# Designing a minibinder against a DUF1905 domain-containing protein

A tyrosine sits on a loop of this target, a DUF1905 domain-containing protein from Bacteroidota, offering both an aromatic ring to lean against and a hydroxyl for hydrogen bonding. A script made successive sets of changes to a 63-residue minibinder at this site, and each mutant was compared with the incumbent, the best design up to that point. All structures and binding effects here are model predictions, not experimental findings.

Target sequence: MTHHFKAKIYKIGINWAVDVPASIVQEMIPEKGYIRIKGQINGFEFIQTLVPVKNAPYRLFVNLIMMKGGKTALGETAAFTIAQNHTIVEQIYPMPAILDQELTKHQLHDQFNLLSASRRKDVFKYLSYLKTEETIKKNIDKLMVQLHNKDKNARIP

Starting binder: MMTIKEILDRMYDAYQEGDFEKVEELEEQLKARMGDPEMAYQLKIAIMNDNKAFYEEYKKLVQ

Predicted structure:
Amino acid sequence: MTHHFKAKIYKIGINWAVDVPASIVQEMIPEKGYIRIKGQINGFEFIQTLVPVKNAPYRLFVNLIMMKGGKTALGETAAFTIAQNHTIVEQIYPMPAILDQELTKHQLHDQFNLLSASRRKDVFKYLSYLKTEETIKKNIDKLMVQLHNKDKNARIP
Amino acid sequence: MMTIKEILDRMYDAYQEGDFEKVEELEEQLKARMGDPEMAYQLKIAIMNDNKAFYEEYKKLVQ
């Protein structure tokens, strides 16, 4: 869903930001508190991450490329359109074929998919670093035991 | 232990991978290494905000 708001660009430390209305943020799903978004600033397209702030609205940081493209500057009000960006990071670390085979053999795909995206990515990433089939199989067996036990925090190593 | 430069480089990679758990872990290491939590936070934000000019210049100072 695409959201629209106007906000004044202010400086905080060495960075520039706008506050994002809480009503917009509550429609989004944080990942470790962060929210990846795509949008436009005065019609100029950008990809960014909303940053949580303790006891304050989420911040959308604005870099020089965005200000130049949006033809705006510090102290000015800009028009924003934003939507949560659900780009799949899993394409960087695909599921290894041997893991897919073992999950199928043990009928554990559904249980594995209950893990968070970050947990699944960490499994794929870790397995991609291992050099021998013996070590790969050992770690997959450890994971299968945890999934059989319905451990929602299953992980490797 | 990792240098400040190494932590920043790994944080950049972690952010590009969308791994916010790793970004947070590296920020804690950066805070401990620098002894300046506010600057550590600002460097994290510079990485996330593609403020490469600041990020690259800071790395030269802490070699």

The tyrosine is target Y34. In the starting model, the binder's F20, E24, K44 and M48 gathered around it, while Y15 met target T49 and I45 lay against the neighboring strands. Below, residues belong to the binder unless marked as the target's.

## D19E/F20V/I45M

In the predictions, D19E/F20V/I45M appeared to compromise binding severely. The mutant could not be placed reliably on the target, so its contacts are unknown. D19, in a loop, had no lasting partner, but F20 on helix 2 had spanned target E31, K32, Y34, R36 and T49, and I45 on helix 3 had covered target N15, V51 and F61. Valine probably cannot fill the space of a phenyl ring, although the methionine may also have contributed.

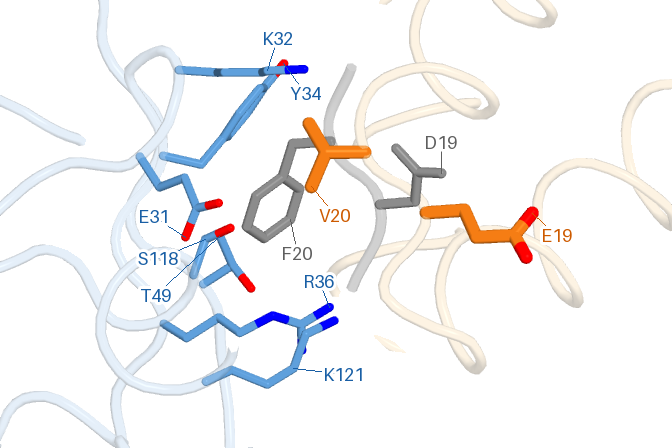
F20V and D19E near target Y34, R36, T49 and K121, with old side chains in gray, new ones in orange and target residues in blue. In every panel, a dashed line is a polar contact in that particular model; the description keeps to bonds found in a majority of the models.

## E24R/D50E

Against the incumbent, E24R/D50E likely lost on binding. E24 on helix 2 had hydrogen-bonded to target Y34. Arginine still rested on that ring but bonded to the backbone of target K32 instead. In a loop, D50E gave up a faint touch on target N63 and I65. A carboxylate can accept a hydrogen bond from tyrosine's hydroxyl, whereas arginine is a donor, which may explain the loss.

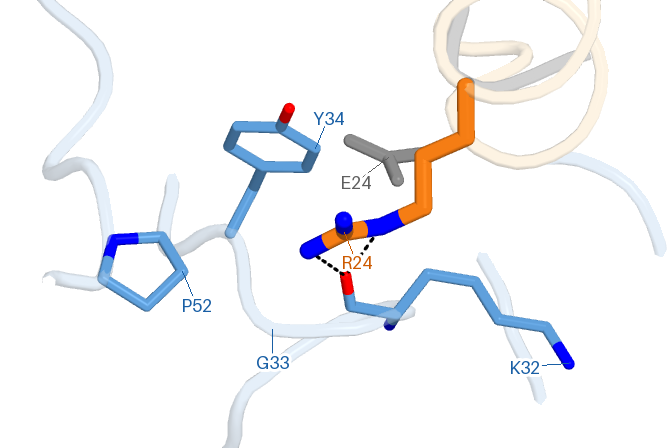
E24R beside target K32, G33, Y34 and P52.

## Q42D/N51R

Q42D/N51R was flagged for a large predicted affinity gain. On helix 3, Q42 had touched target G13 and hydrogen-bonded to target I14 and N15. The shorter aspartate stayed against target I14 and bonded to target N15 through the backbone. Loop residue N51 had grazed the same pair, while R51 found no consistent partner.

The binder also shifted. E17 formed a salt bridge with target K121, and D19 and E21 hydrogen-bonded to target S118 and S116, respectively, while M48 left target T49 and F54 left target I14. The new position may have mattered more than either side chain's own contacts. Both changes were carried forward.

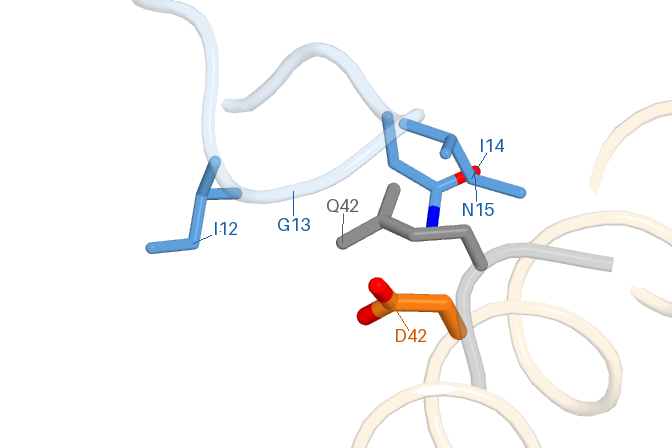
Q42D beside target I12, G13, I14 and N15.

## N49S/Y55M/Y58F

With N49S/Y55M/Y58F, predicted binding improved. N49 on helix 3 had touched target F61 and hydrogen-bonded to target Q48, V62 and N63. The smaller serine made backbone hydrogen bonds with target Q48 and N63. Positions 55 and 58 on helix 4 stayed clear of the target before and after.

Elsewhere, M39 settled on target I14, M48 returned to target T49, and R51 bonded to the backbone of target I14. E21 lost its contacts with target S116 and S118, but D19 escaped the like charge of target D122. Better seating is a plausible explanation, though no single change can be credited. This mutant became the incumbent.

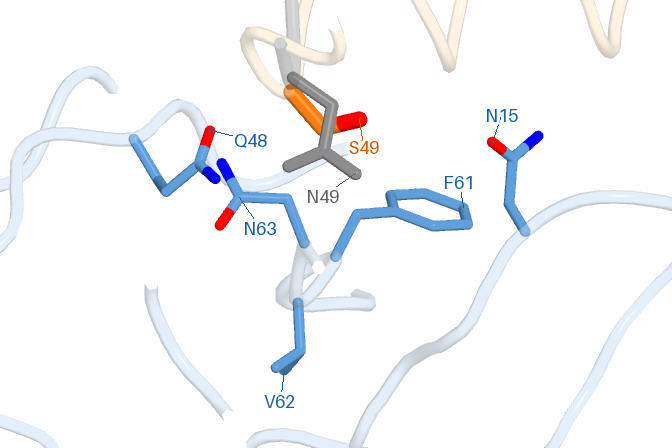
N49S among target N15, Q48, F61, V62 and N63.

## Y15L/E17A/A46V

Given Y15L/E17A/A46V, the binder was expected to bind much less strongly. Y15 on helix 1 had both leaned on target T49 and hydrogen-bonded to it; leucine, shorter and without a hydroxyl, did neither. Nearby, E17A traded contact with target Y93 for a brush against target V89. On helix 3, A46 had skimmed target N15, whereas valine reached target I14, which M39 left. Losing the tyrosine was a likely cost.

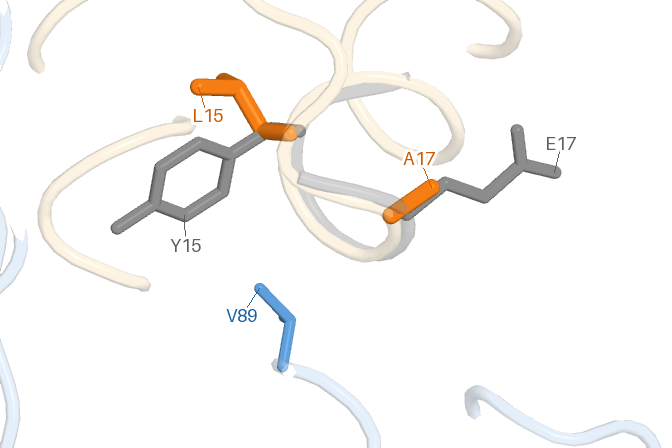
E17A and Y15L with target V89, the old binder laid onto the new pose.

## Y15R/E21R/M48G

The modelled effect of Y15R/E21R/M48G on binding was strongly detrimental. No trustworthy complex emerged. Besides replacing Y15, this mutant removed the helix 3 methionine that had rested on target Y34 and T49, and glycine tends to loosen helices. E21 had only grazed target K32, but arginine there could add repulsion.

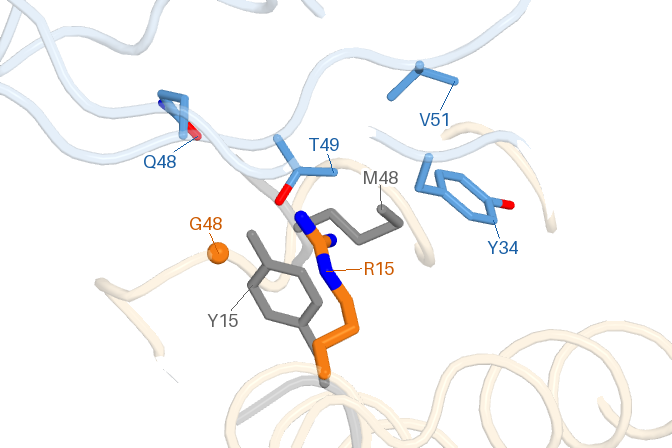
Y15R and M48G laid onto the earlier pose, near target Y34, Q48, T49 and V51.

## Y15F/E21Q/D42A

Y15F/E21Q/D42A appeared to compromise predicted binding badly. Phenylalanine, which lacks only tyrosine's hydroxyl, lost target T49 and merely brushed target Y34. Q21 met target S118, and A42 kept the aspartate's contacts. E17 and D19 gained contacts around target K121 and K125, but M48 left target Y34, and S49 and R51 lost hydrogen bonds. This suggests that the Y15 hydroxyl helped hold the binder in register, although it was not tested alone.

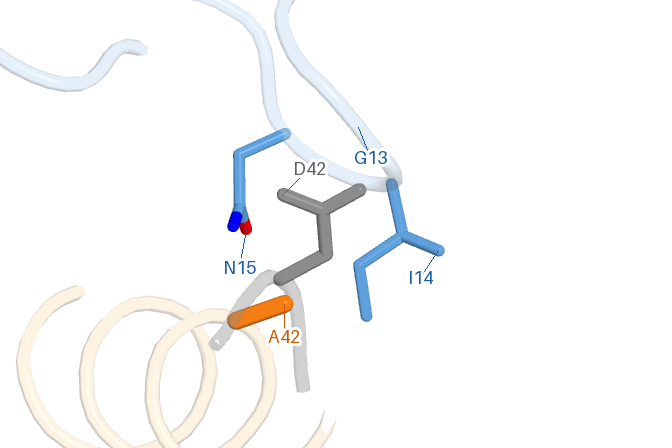
D42A beside target G13, I14 and N15.

## E17A/E24D

Against the incumbent, E17A/E24D likely tied on binding. Alanine gave up target Y93, while D13 picked up target K125. D24, though shorter than glutamate, still touched target Y34 and hydrogen-bonded to it. The E17 contact therefore looked dispensable, and either acid seemed workable at position 24. The incumbent was retained.

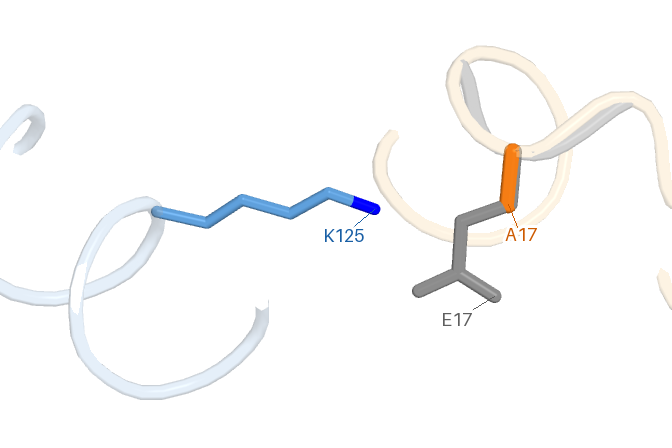
E17A with target K125, the old binder laid onto the new pose.

## Y15I/E17D/R51Y

Y15I/E17D/R51Y drew a flag for a large predicted affinity loss. I15 no longer reached target T49. In the incumbent, R51 hydrogen-bonded to target I14 and N15 and lay against target W16; tyrosine kept none of this. M39 and F54 also left target I14, and D19 approached the like-charged target D122. D17 formed salt bridges with target K121 and K125, but these evidently did not make up the difference.

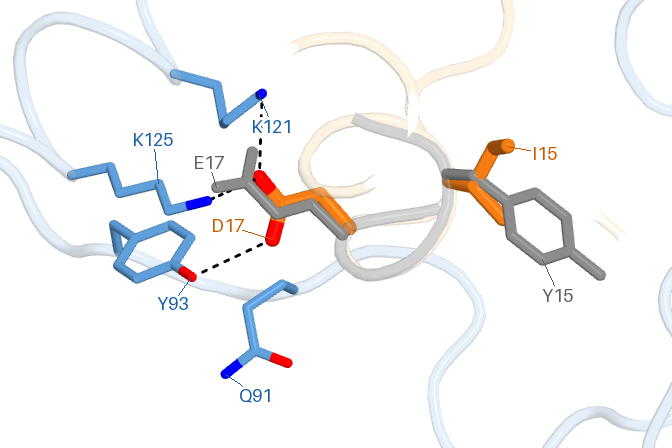
E17D and Y15I with target Q91, Y93, K121 and K125, the old binder laid onto the new pose.

## Y15T/E24L/R51H

With Y15T/E24L/R51H, computed binding weakened sharply. Threonine has a hydroxyl but was presumably too short to deliver it to target T49. L24 still touched target Y34, and H51 target W16, yet neither kept its predecessor's hydrogen bonds. D50 gained a backbone bond with target N63, while M39 left target I14. Keeping surface contact apparently could not substitute for well-placed polar groups.

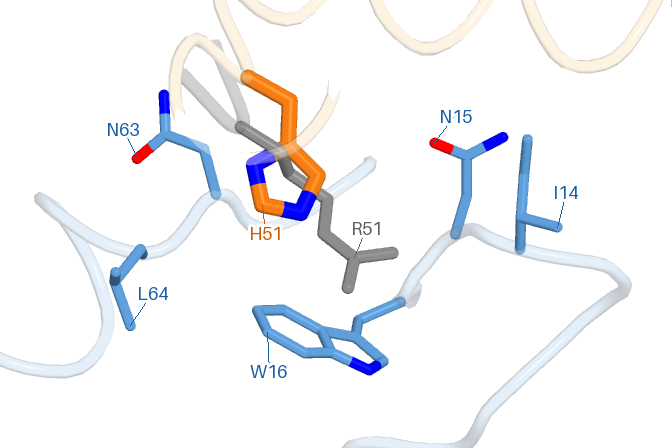
R51H near target I14, N15, W16, N63 and L64.

## Q16H/E17Q/I45E

Once changed by Q16H/E17Q/I45E, the binder was predicted to bind far less strongly. On helix 1, H16 skimmed target K121 instead of target I92, and Q17 lost target Y93. E45 lost target N15 and put a charge against target V51 and F61, a greasy patch where shedding water from a carboxylate is probably costly. The binder shifted, bringing S49 onto target F61 and breaking the K44 hydrogen bond to target Y34.

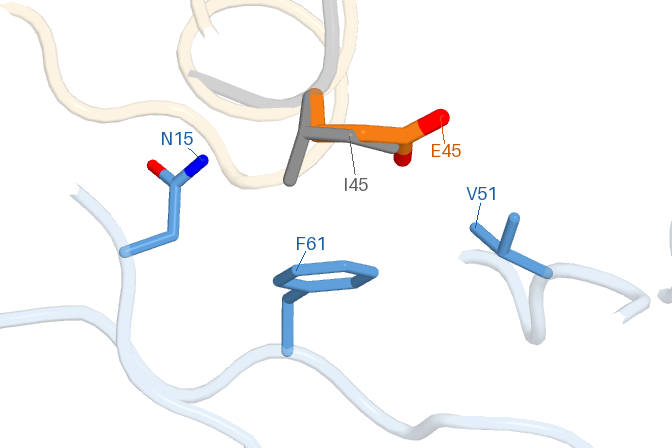
I45E against target N15, V51 and F61, the old binder laid onto the new pose.

## E24F/L43F

The predicted effect of E24F/L43F on binding was severely detrimental. The model found no dependable placement for this mutant. Phenylalanine cannot reproduce the E24 hydrogen bond to target Y34, and L43 on helix 3 had only grazed target I14, so a ring there may have disturbed the binder's own packing. Neither idea could be checked against contacts.

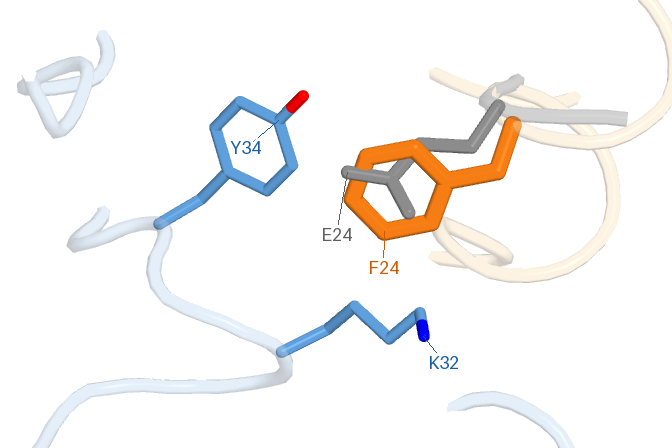
E24F laid onto the earlier pose, beside target K32 and Y34.

## E17Y/E24Y/I45L

In the model, E17Y/E24Y/I45L appeared to compromise binding. Y17 met target I92 instead of target Y93. Y24 rested on target K32 and Y34 but, like arginine earlier, hydrogen-bonded to the former's backbone rather than to the latter. L45 kept target V51 and F61 but lost target N15. S49 gained target F61, while F20 slipped off target T49. Similar side chains in slightly different places apparently made a poorer fit.

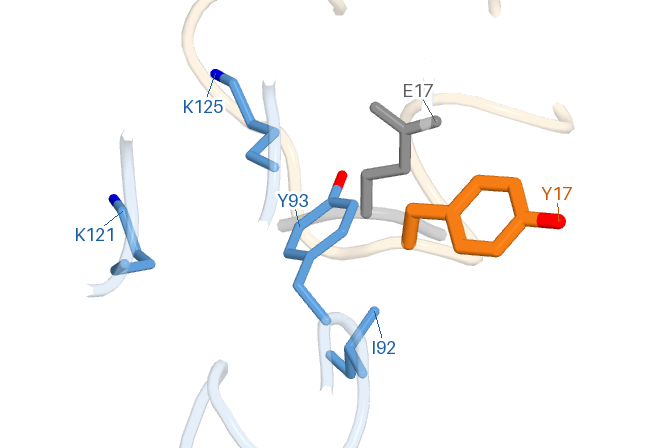
E17Y near target I92, Y93, K121 and K125.

## F20I/I45L/F54Y

Against the incumbent, F20I/I45L/F54Y likely lost on binding by a wide margin. I20 retained only target Y34 and R36 from the ring's broad footprint. L45 again missed target N15, and on helix 4, Y54 lost the phenylalanine's contact with target I14. A new salt bridge from K22 to target D122 and a backbone bond between A46 and target N15 did not compensate, suggesting that nonpolar fit mattered more.

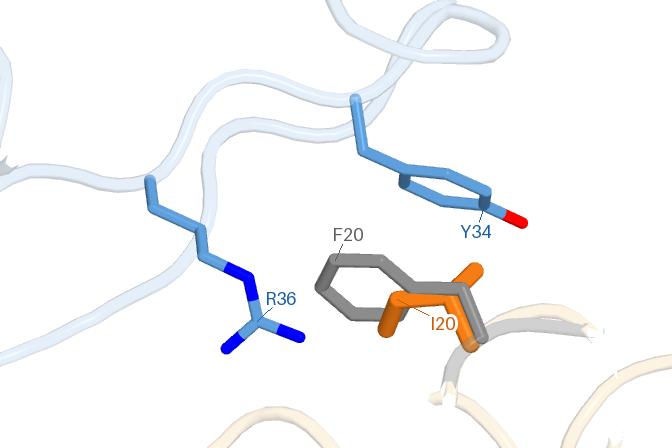
F20I beside target Y34 and R36, the old binder laid onto the new pose.

## E24D/A32E/F54Y

E24D/A32E/F54Y was flagged for a predicted affinity loss. D24 again preserved the interactions with target Y34, and position 32 on helix 2 stayed off the interface. Y54 again lost target I14. D19 and E21 reached target S118, but D19 also neared the repelling target D122. Since E24D had been tolerated before, suspicion fell on the other two changes, particularly the hydroxyl added near a nonpolar contact.

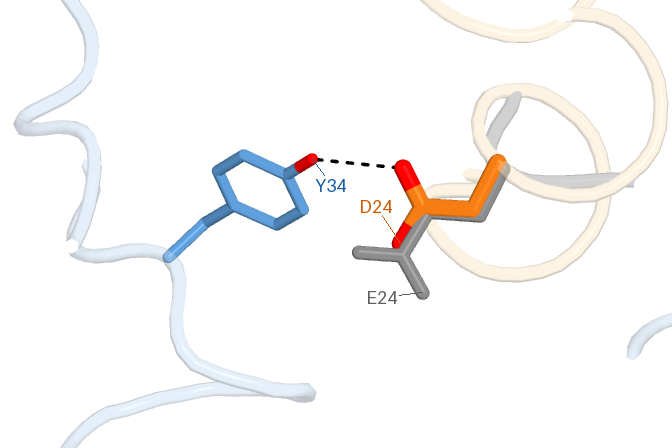
E24D beside target Y34, the old binder laid onto the new pose.

## G18Q/F20K/M48Y

With G18Q/F20K/M48Y, modelled binding weakened greatly. The complex was too uncertain to read. Loop residue G18 had made a backbone hydrogen bond with target R36, perhaps using a conformation that favors glycine. Lysine at position 20 would bring positive charge toward target K32 and R36, and tyrosine at 48 could crowd target Y34 and T49. Any of these might have been responsible.

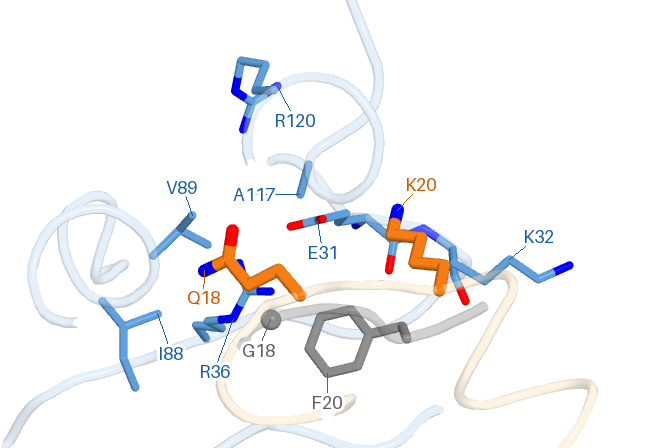
F20K and G18Q laid onto the earlier pose, near target E31, K32, R36 and R120.

## E24D/A46Y

Carrying E24D/A46Y, the binder was expected to bind much less strongly. D24 kept its hold on target Y34. The bulky Y46 reached target I14, while R51 lost its hydrogen bonds to target I14 and N15, and F20 left target K32. New salt bridges from R10 to target D122 and from D13 to target K125 did not rescue it. Given the earlier tolerance of E24D, crowding at position 46 was the likelier cause.

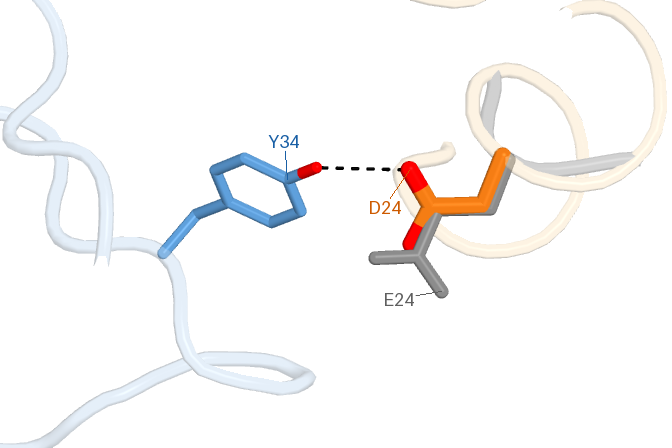
E24D next to target Y34, the old binder laid onto the new pose.

## The resulting design

The best design overall carried Q42D/N49S/N51R/Y55M/Y58F. It was predicted to bind far better than the starting binder, with a confidently modelled interface.

Final binder: MMTIKEILDRMYDAYQEGDFEKVEELEEQLKARMGDPEMAYDLKIAIMSDRKAFMEEFKKLVQ

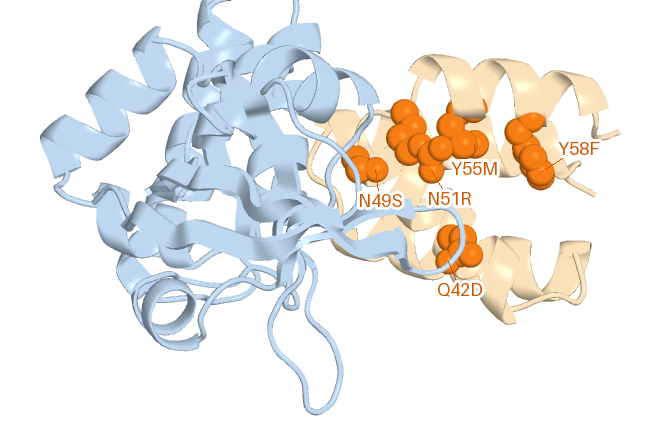
The whole final complex, with the target in pale blue, the binder in pale orange and side chains that differ from the start as orange spheres.

## What this target wants

The predictions favor a broad aromatic ring at binder position 20, across target Y34 and its neighbors, and a tyrosine at 15 whose hydroxyl reaches target T49. Around target Y34, they favor an acid at 24, with K44 and M48 in support and G18 beside target R36. Isoleucine suited position 45, over target V51 and F61. Around target I14, the preferred arrangement combined nonpolar M39 and F54, a small residue at 46 and a long hydrogen-bond donor at 51, with short side chains at 42 and 49 making backbone bonds nearby.

The predictions argue against shrinking F20, replacing Y15, putting charge at 45 or adding bulk at 46. Extra salt bridges to target K121, D122 or K125 did not offset losses at the center. Because every mutant combined changes, these preferences for individual positions remain inferences.